# Changing a nanobody against Onchocerca volvulus glutathione S-transferase 1

The target is the GST N-terminal domain of glutathione S-transferase 1 from Onchocerca volvulus.

Target sequence: EKYTLTYFNGRGRAEVIRLLFALANVSYEDNRITRDEWKYLKPRTPFGHVPMLNVSGNVLGESHAIELLLGGRFGLLG

Starting nanobody, numbered sequentially along the chain: QVQLVESGGGLVQAGGSLRLSCAASGRGVSTLDLAWFRRAPGKEREFVAAIDVAYGNPYYTDSVKGRFTISRDHAKNTVSLQMNSLRPEDTAVYYCAAIDPRNALTRSSYSWGQGTRVTVSA

Computed backbone of the complex, before any changes:
């Protein structure tokens, strides 16, 4: 399965998501964007916020939902 | 398939100007946003400017605002980047990109040119 995470270059709301990929040793595309690039991207996104995770063509928004999905898939919920 | 061919790069002294051009061709190119990215030595490719297909609105990274102007000629399917007041930190390979606005988050889906080198000497 192909994963692409889109978020700013920084920890923020994506830090737990990035840690989940690292703990599971799962490859992903870490698409780090700037605030200026985001001005262009924002109206062209399904949710208008980051982080967003693309899972083989399906885009998820909201950091907690992404964390729950990945935690479940990777067996890390607890 | 969309093809992109950049031109206009070269060597210029600081304070000078260059105009980059990108010829875009292929099926559906008239429905795509066009953009410029650049890669400086030792750095990753970074966003420079974009112009949307819907309204022609330009977007710029802060470091180039007021110095660079993106423009698009729909009849020729070309995008240009007028670069004024150039500085050594603008030295990079500049890439034209075509972006489906409905899939702009997926950079692997962008069409890319081969790039044109811009060198700004002190």
């Amino acid at each position: 399965e192909k994963y692409t995470l889109t978020y700013f270059n920084g920890r923020g709301r994506a830090e737990v998501i990035r840690l989940l990929f690292a703990l599971a040793n799962v490859s992903y595309e870490d698409n780090r964007i700037t605030r200026d690039e985001w001005k262009y991207l924002k109206p062209r996104t399904p949710f208008g916020h980051v982080p967003m995770l693309n899972v083989s063509g399906n885009v998820l928004g909201e950091s907690h939902a992404i964390e729950l999905l990945l935690g479940g898939r990777f067996g890390l919920l607890g | 398939q969309v093809q992109l061919v950049e031109s206009g790069g070269g060597l210029v002294q600081a304070g000078g100007s260059l105009r980059l051009s990108c010829a875009a061709s292929g099926r559906g190119v008239s429905t795509l946003d066009l953009a410029w990215f650049r890669r400086a030595p030792g750095k990753e490719r970074e966003f420079v400017a974009a112009i949307d297909v819907a309204y022609g609105n330009p977007y710029y990274t802060d470091s180039v605002k007021g110095r660079f102007t993106i423009s698009r000629d729909h009849a020729k399917n070309t995008v240009s980047l007028q670069m004024n007041s150039l500085r050594p930190e603008d030295t990079a390979v500049y890439y034209c990109a075509a972006i489906d606005p409905r899939n702009a988050l997926t950079r692997s889906s962008y069409s890319w040119g081969q790039g044109t080198r811009v060198t700004v000497s002190a």

Every structure and binding outcome here is a computed prediction, and none has been measured.

1. Is A50F/Y59L/L105H/S108K harmful or helpful to the complex with the target? Harmful, by prediction. In the binder's CDR3, Leu105 lies against target Thr6, Thr45 and Met52, and its backbone hydrogen-bonds to target Asn31. Histidine keeps only Met52 of these, instead touching target Pro46 and bonding to the backbone of Arg44. Binder Lys108 reaches target Glu29 but sits near the like charge of Lys2. In CDR2, Phe50 adds target Glu37 to its Tyr40 contact, and Leu59 still meets target Lys39 and Tyr40. Binder Thr61 loses its bond to target Asp36. The blame cannot be divided, and the starting design remains the incumbent.

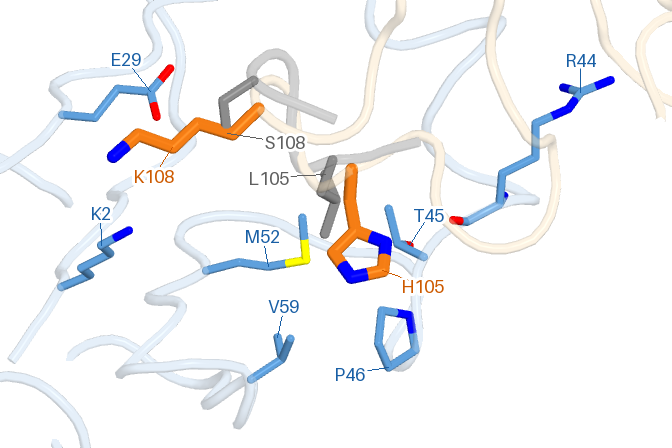
L105H and S108K near target Lys2, Glu29, Arg44, Pro46 and Met52, with old side chains gray, new ones orange and target residues blue. Only one of the repeated predictions is pictured each time, with dashes for its possible hydrogen bonds; the text goes by what most predictions agree on, which may be fewer bonds.

2. What does T31K/D52E/T106I/S109L do to the binder's affinity? Nothing meaningful; predicted affinity holds steady. Glu52 in CDR2 preserves aspartate's salt bridge to target Arg44, suggesting that either acid can serve. In CDR3, Thr106 only grazes target Asn54, whereas isoleucine rests against it and Val59. Binder positions 31 and 109 make no lasting contact before or after. The incumbent stays.

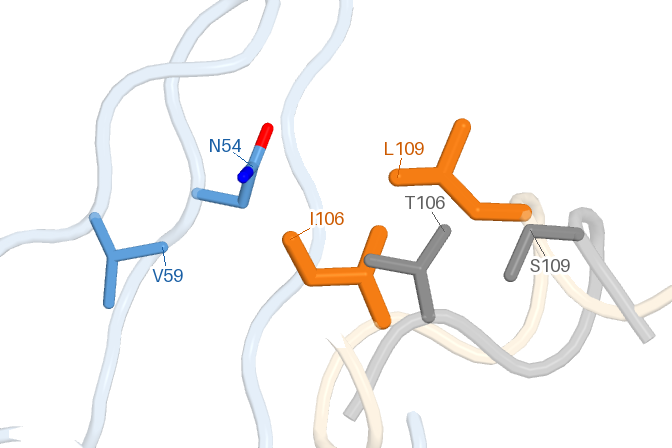
T106I and S109L, shown with target Asn54 and Val59.

3. True or false: compared with the incumbent, T31K/I99R/L105P/S109R changes binding very little. False; predicted binding deteriorates. Arg99 in CDR3 still touches target Tyr40, but puts a charge where isoleucine offers a nonpolar surface. Binder Pro105 keeps target Thr45 and Met52 and adds Leu41, while losing Thr6 and the backbone bond to Asn31. Binder Lys31 stays clear of the target, and Arg109 merely brushes target Asn54. Proline restricts the backbone and has no amide hydrogen, making it a plausible culprit, though it is not tested alone. The changes are dropped.

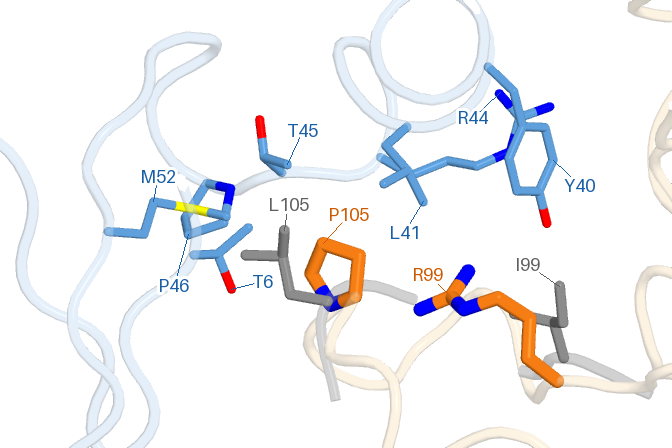
L105P and I99R among target Thr6, Tyr40, Leu41, Thr45 and Met52.

4. Does P58T/D100N/N103L/S109K harm or help the complex? Neither; the prediction is roughly neutral. Position 58 in CDR2 and the three CDR3 positions have no steady contact with the target in either form. Elsewhere, framework Phe37 meets target Glu37, and framework Asp62 forms a salt bridge with target Lys39, without evident benefit. The incumbent is unchanged.

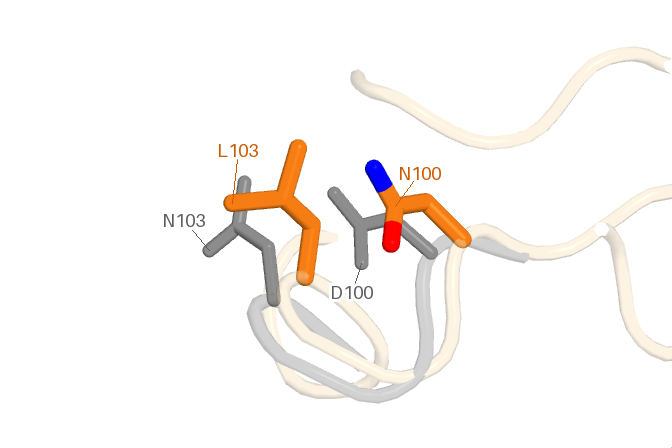
N103L and D100N, with no target residue near enough to draw.

5. What does L105G do to affinity? Nothing much, in the model. Without the leucine side chain, this CDR3 position only skims target Thr6, Leu41, Arg44 and Thr45, and its backbone bond to target Asn31 disappears. Target Asp36 loses binder Phe47 and Thr61 but gains a salt bridge with binder Lys65, while binder Ala104 reaches target Tyr40. These shifts may offset one another, or leucine may contribute less than its contacts suggest. The incumbent keeps Leu105.

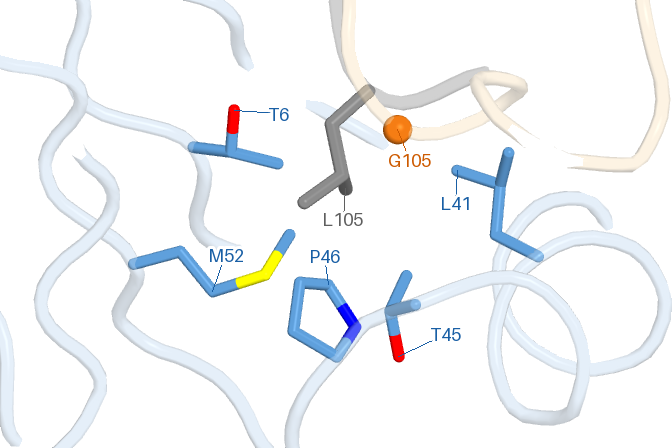
L105G beside target Thr6, Leu41, Thr45, Pro46 and Met52.

6. True or false: A50I/Y59A/T106S/S108N leaves binding much as it is. False; predicted binding is far worse. The mutant cannot be placed reliably on the target, so its contacts are unknown. In the incumbent, CDR2 Ala50 and Tyr59 both meet target Tyr40, with Tyr59 also covering target Lys39, while CDR3 Thr106 and Ser108 make only glancing contact. Adding bulk at 50 while removing the ring at 59 might spoil the fit around target Tyr40, but that is an inference. Nothing carries forward.

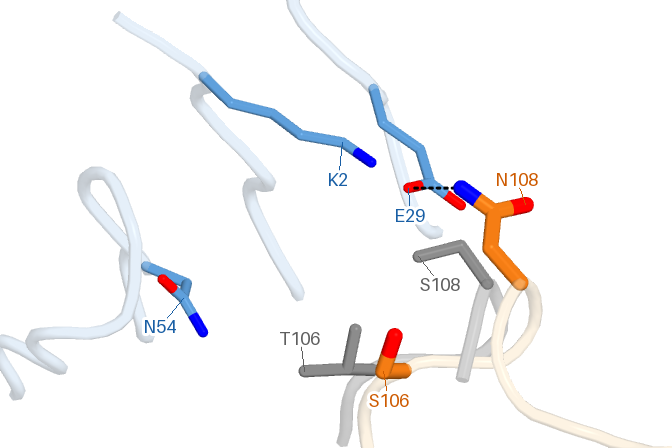
S108N and T106S, shown with target Lys2, Glu29 and Asn54.

7. Is R107P harmful or helpful to the complex? Helpful, the model predicts. Arg107 in CDR3 hydrogen-bonds to target Asn31 and forms a salt bridge with target Glu37. Proline gives these up and lies against Glu29 and Asn31 on a target strand. Binder Phe47 also loses touch with target Asp36, and binder Ala104 with target Arg44. The contacts alone do not explain the gain; perhaps proline holds the loop in a shape that suits the strand. This mutant becomes the incumbent.

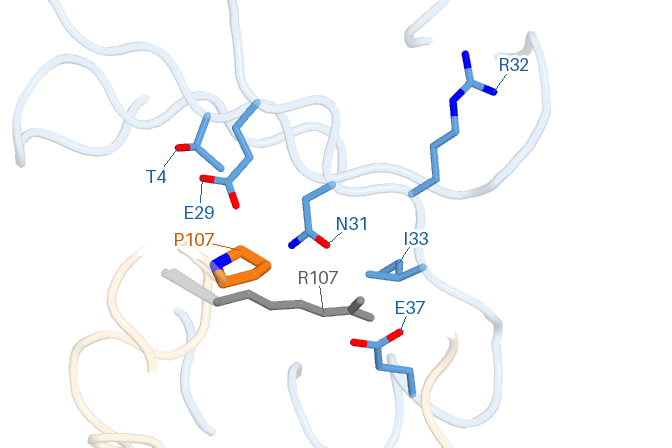
R107P near target Thr4, Glu29, Asn31 and Glu37.

8. With Pro107 in place, what does L105G do to affinity? It raises predicted affinity. In this incumbent, the backbone of binder Leu105 bonds to target Thr6 as well as Asn31. Glycine sheds the packing against target Thr6, Thr45 and Met52 but retains those bonds, and binder Ala104 regains target Arg44. The same change is neutral beside Arg107, where the backbone bonding is lost. Proline may steady the loop enough for glycine to fit closely against the target's strands. L105G joins R107P in the incumbent.

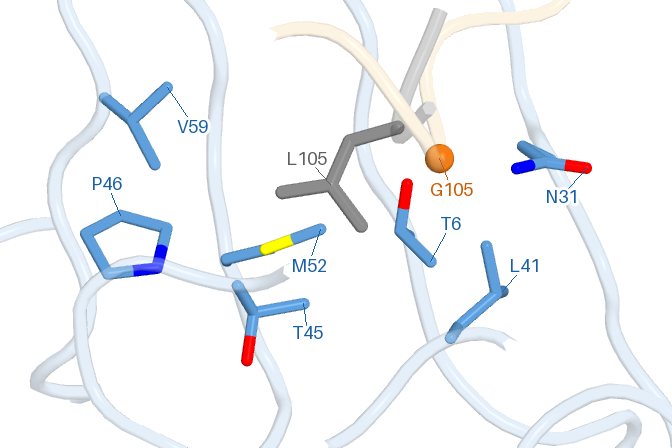
L105G with target Thr6, Asn31, Thr45 and Met52.

9. True or false: compared with the incumbent, T106Q changes binding very little. False; computed binding deteriorates sharply. Thr106 in CDR3 sits against target Thr4 and hydrogen-bonds to target Asn54. Glutamine still bonds to Asn54 but leaves Thr4, and neighbouring Gly105 loses its backbone bonds to target Thr6 and Asn31. Target Asp36 also exchanges its bond with binder Thr61 for a salt bridge with binder Lys65. A side chain branched close to the backbone may be what keeps this stretch seated. The incumbent keeps threonine.

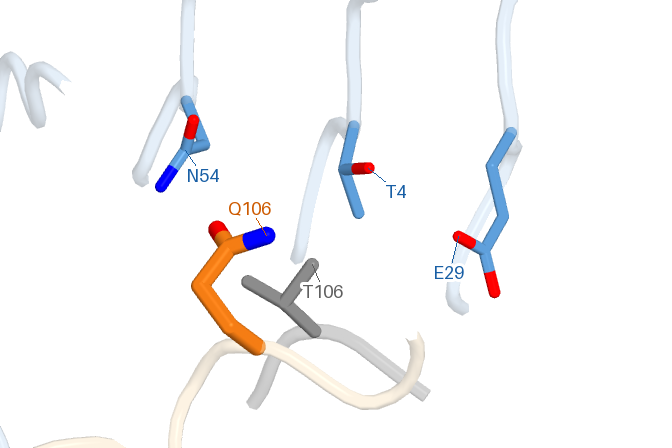
T106Q beside target Thr4, Glu29 and Asn54.

10. Is A54E/P58T/N103W/T106I harmful or helpful? Slightly helpful, by prediction. In CDR3, tryptophan at 103 reaches Gly57 in a target loop, where asparagine makes no steady contact. Binder Ile106 keeps target Thr4 and replaces the hydrogen bond to target Asn54 with packing. Binder positions 54 and 58 in CDR2 remain off the interface. The extra nonpolar contact may help, but no single change can claim the small gain. All four enter the incumbent.

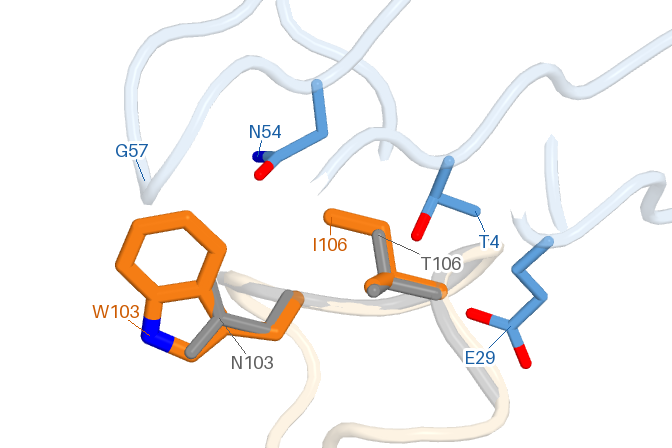
T106I and N103W near target Thr4, Glu29, Asn54 and Gly57.

11. What does G105T do to affinity? Nothing meaningful is predicted. Binder Thr105 preserves the backbone bonds to target Thr6 and Asn31 and adds a contact with target Met52, while framework Asp62 stops resting against target Asp36. The site apparently accepts a small, partly polar side chain without rewarding it. Glycine stays.

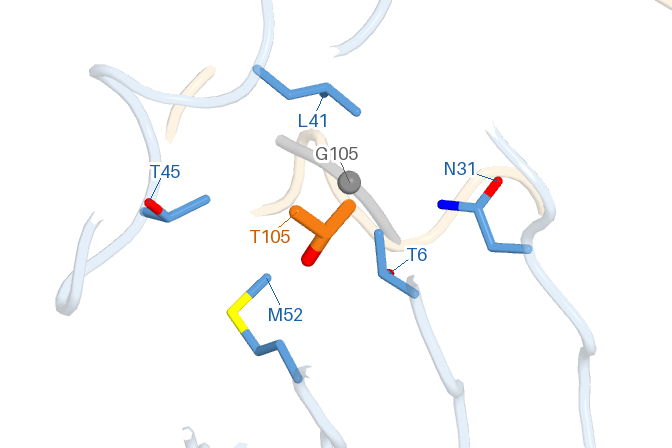
G105T among target Thr6, Asn31, Leu41, Thr45 and Met52.

12. True or false: the reversal I106T changes binding very little. True, in the model. Either binder residue lies against target Thr4; isoleucine leans on target Asn54, whereas threonine hydrogen-bonds to it. Both branch at the first side-chain carbon and glutamine does not, so shape seems to matter more here than polarity. The incumbent retains Ile106.

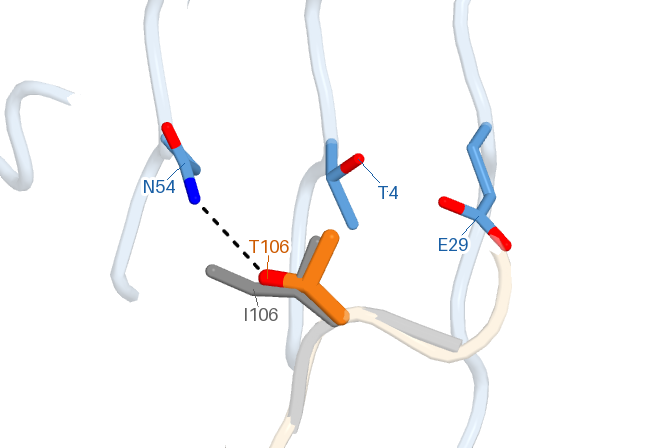
I106T with target Thr4, Glu29 and Asn54.

13. Does W103Y harm or help the complex? Neither; the computed effect is roughly neutral. The smaller ring in CDR3 loses tryptophan's contact with target Gly57, and framework Asp62 eases away from target Asp36. The Gly57 contact therefore appears to contribute little by itself. Trp103 stays in the incumbent.

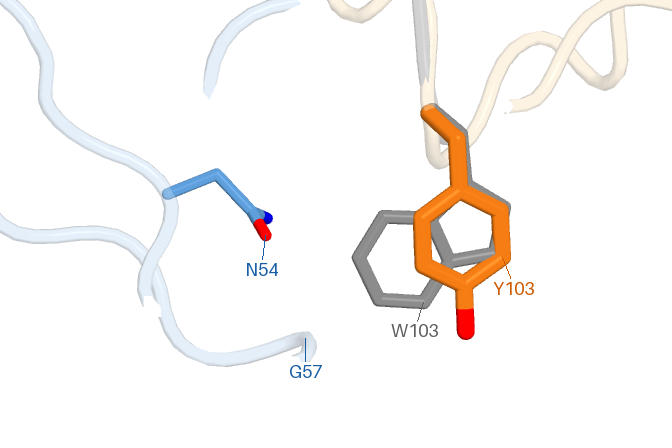
W103Y near target Asn54 and Gly57.

14. What does G105V do to affinity? It lowers predicted affinity. Binder Val105 keeps the backbone bonds to target Thr6 and Asn31 and adds packing against Thr6 and Met52, so no lost contact explains the decline. With Pro107 present, valine and leucine both trail glycine, while threonine, about the size of valine, matches it. A wholly nonpolar branched side chain may suit this partly polar site poorly. The incumbent stands.

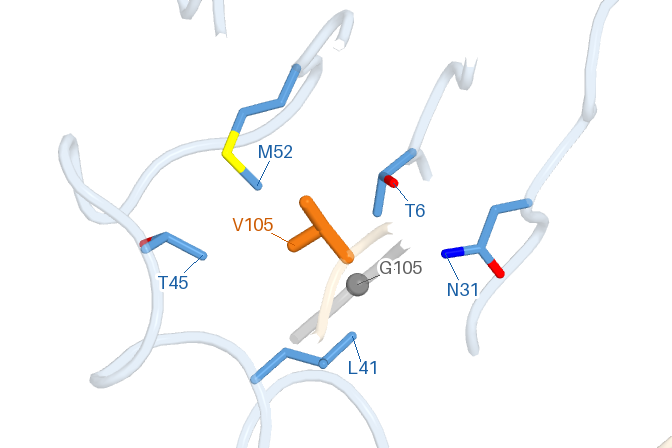
G105V beside target Thr6, Asn31, Leu41, Thr45 and Met52.

The best design overall is mutant 10, which carries A54E/P58T/N103W/L105G/T106I/R107P. It is predicted to bind far better than the starting nanobody, and its interface is modelled with confidence.

Final sequence: QVQLVESGGGLVQAGGSLRLSCAASGRGVSTLDLAWFRRAPGKEREFVAAIDVEYGNTYYTDSVKGRFTISRDHAKNTVSLQMNSLRPEDTAVYYCAAIDPRWAGIPSSYSWGQGTRVTVSA

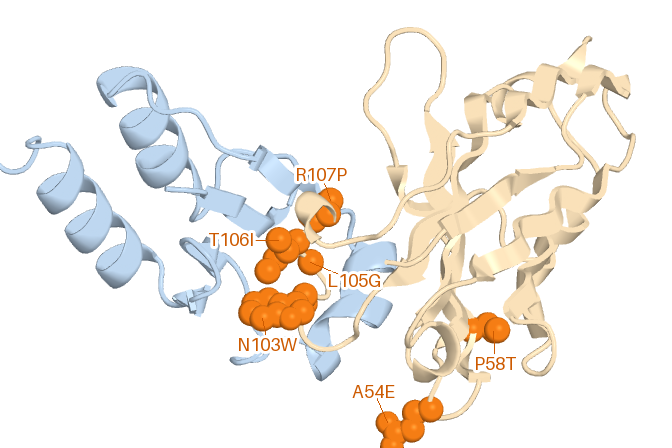
The whole final complex, with the target pale blue, the binder pale orange and the side chains that differ from the start as orange spheres.

So what does this target want from a binder? On its helical face, the predictions favor keeping the starting arrangement. Binder Asp33, Ala50, Tyr59 and Ile99 surround target Tyr40, and acids at binder 33 and 52 pair with target Arg44. Framework Phe47 covers target Asp36 and Glu37, while binder Thr61 and the backbone of Asp62 bond to that same Asp36. Mutants that enlarge binder 50 while replacing Tyr59, or put a charge at 99, fare worse, though always alongside other changes.

Along the target's strands, the predictions favor a well-seated CDR3 backbone over added side-chain contact. That means proline at binder 107 against target Glu29 and Asn31 and, with it, glycine or threonine at 105, whose backbone bonds to target Thr6 and Asn31. Isoleucine or threonine suits binder 106 against target Thr4 and Asn54, and binder Ser108 hydrogen-bonds to target Glu29. Either tryptophan or tyrosine serves at binder 103. In this loop, the predictions argue against valine or leucine at 105 and, most strongly, glutamine at 106.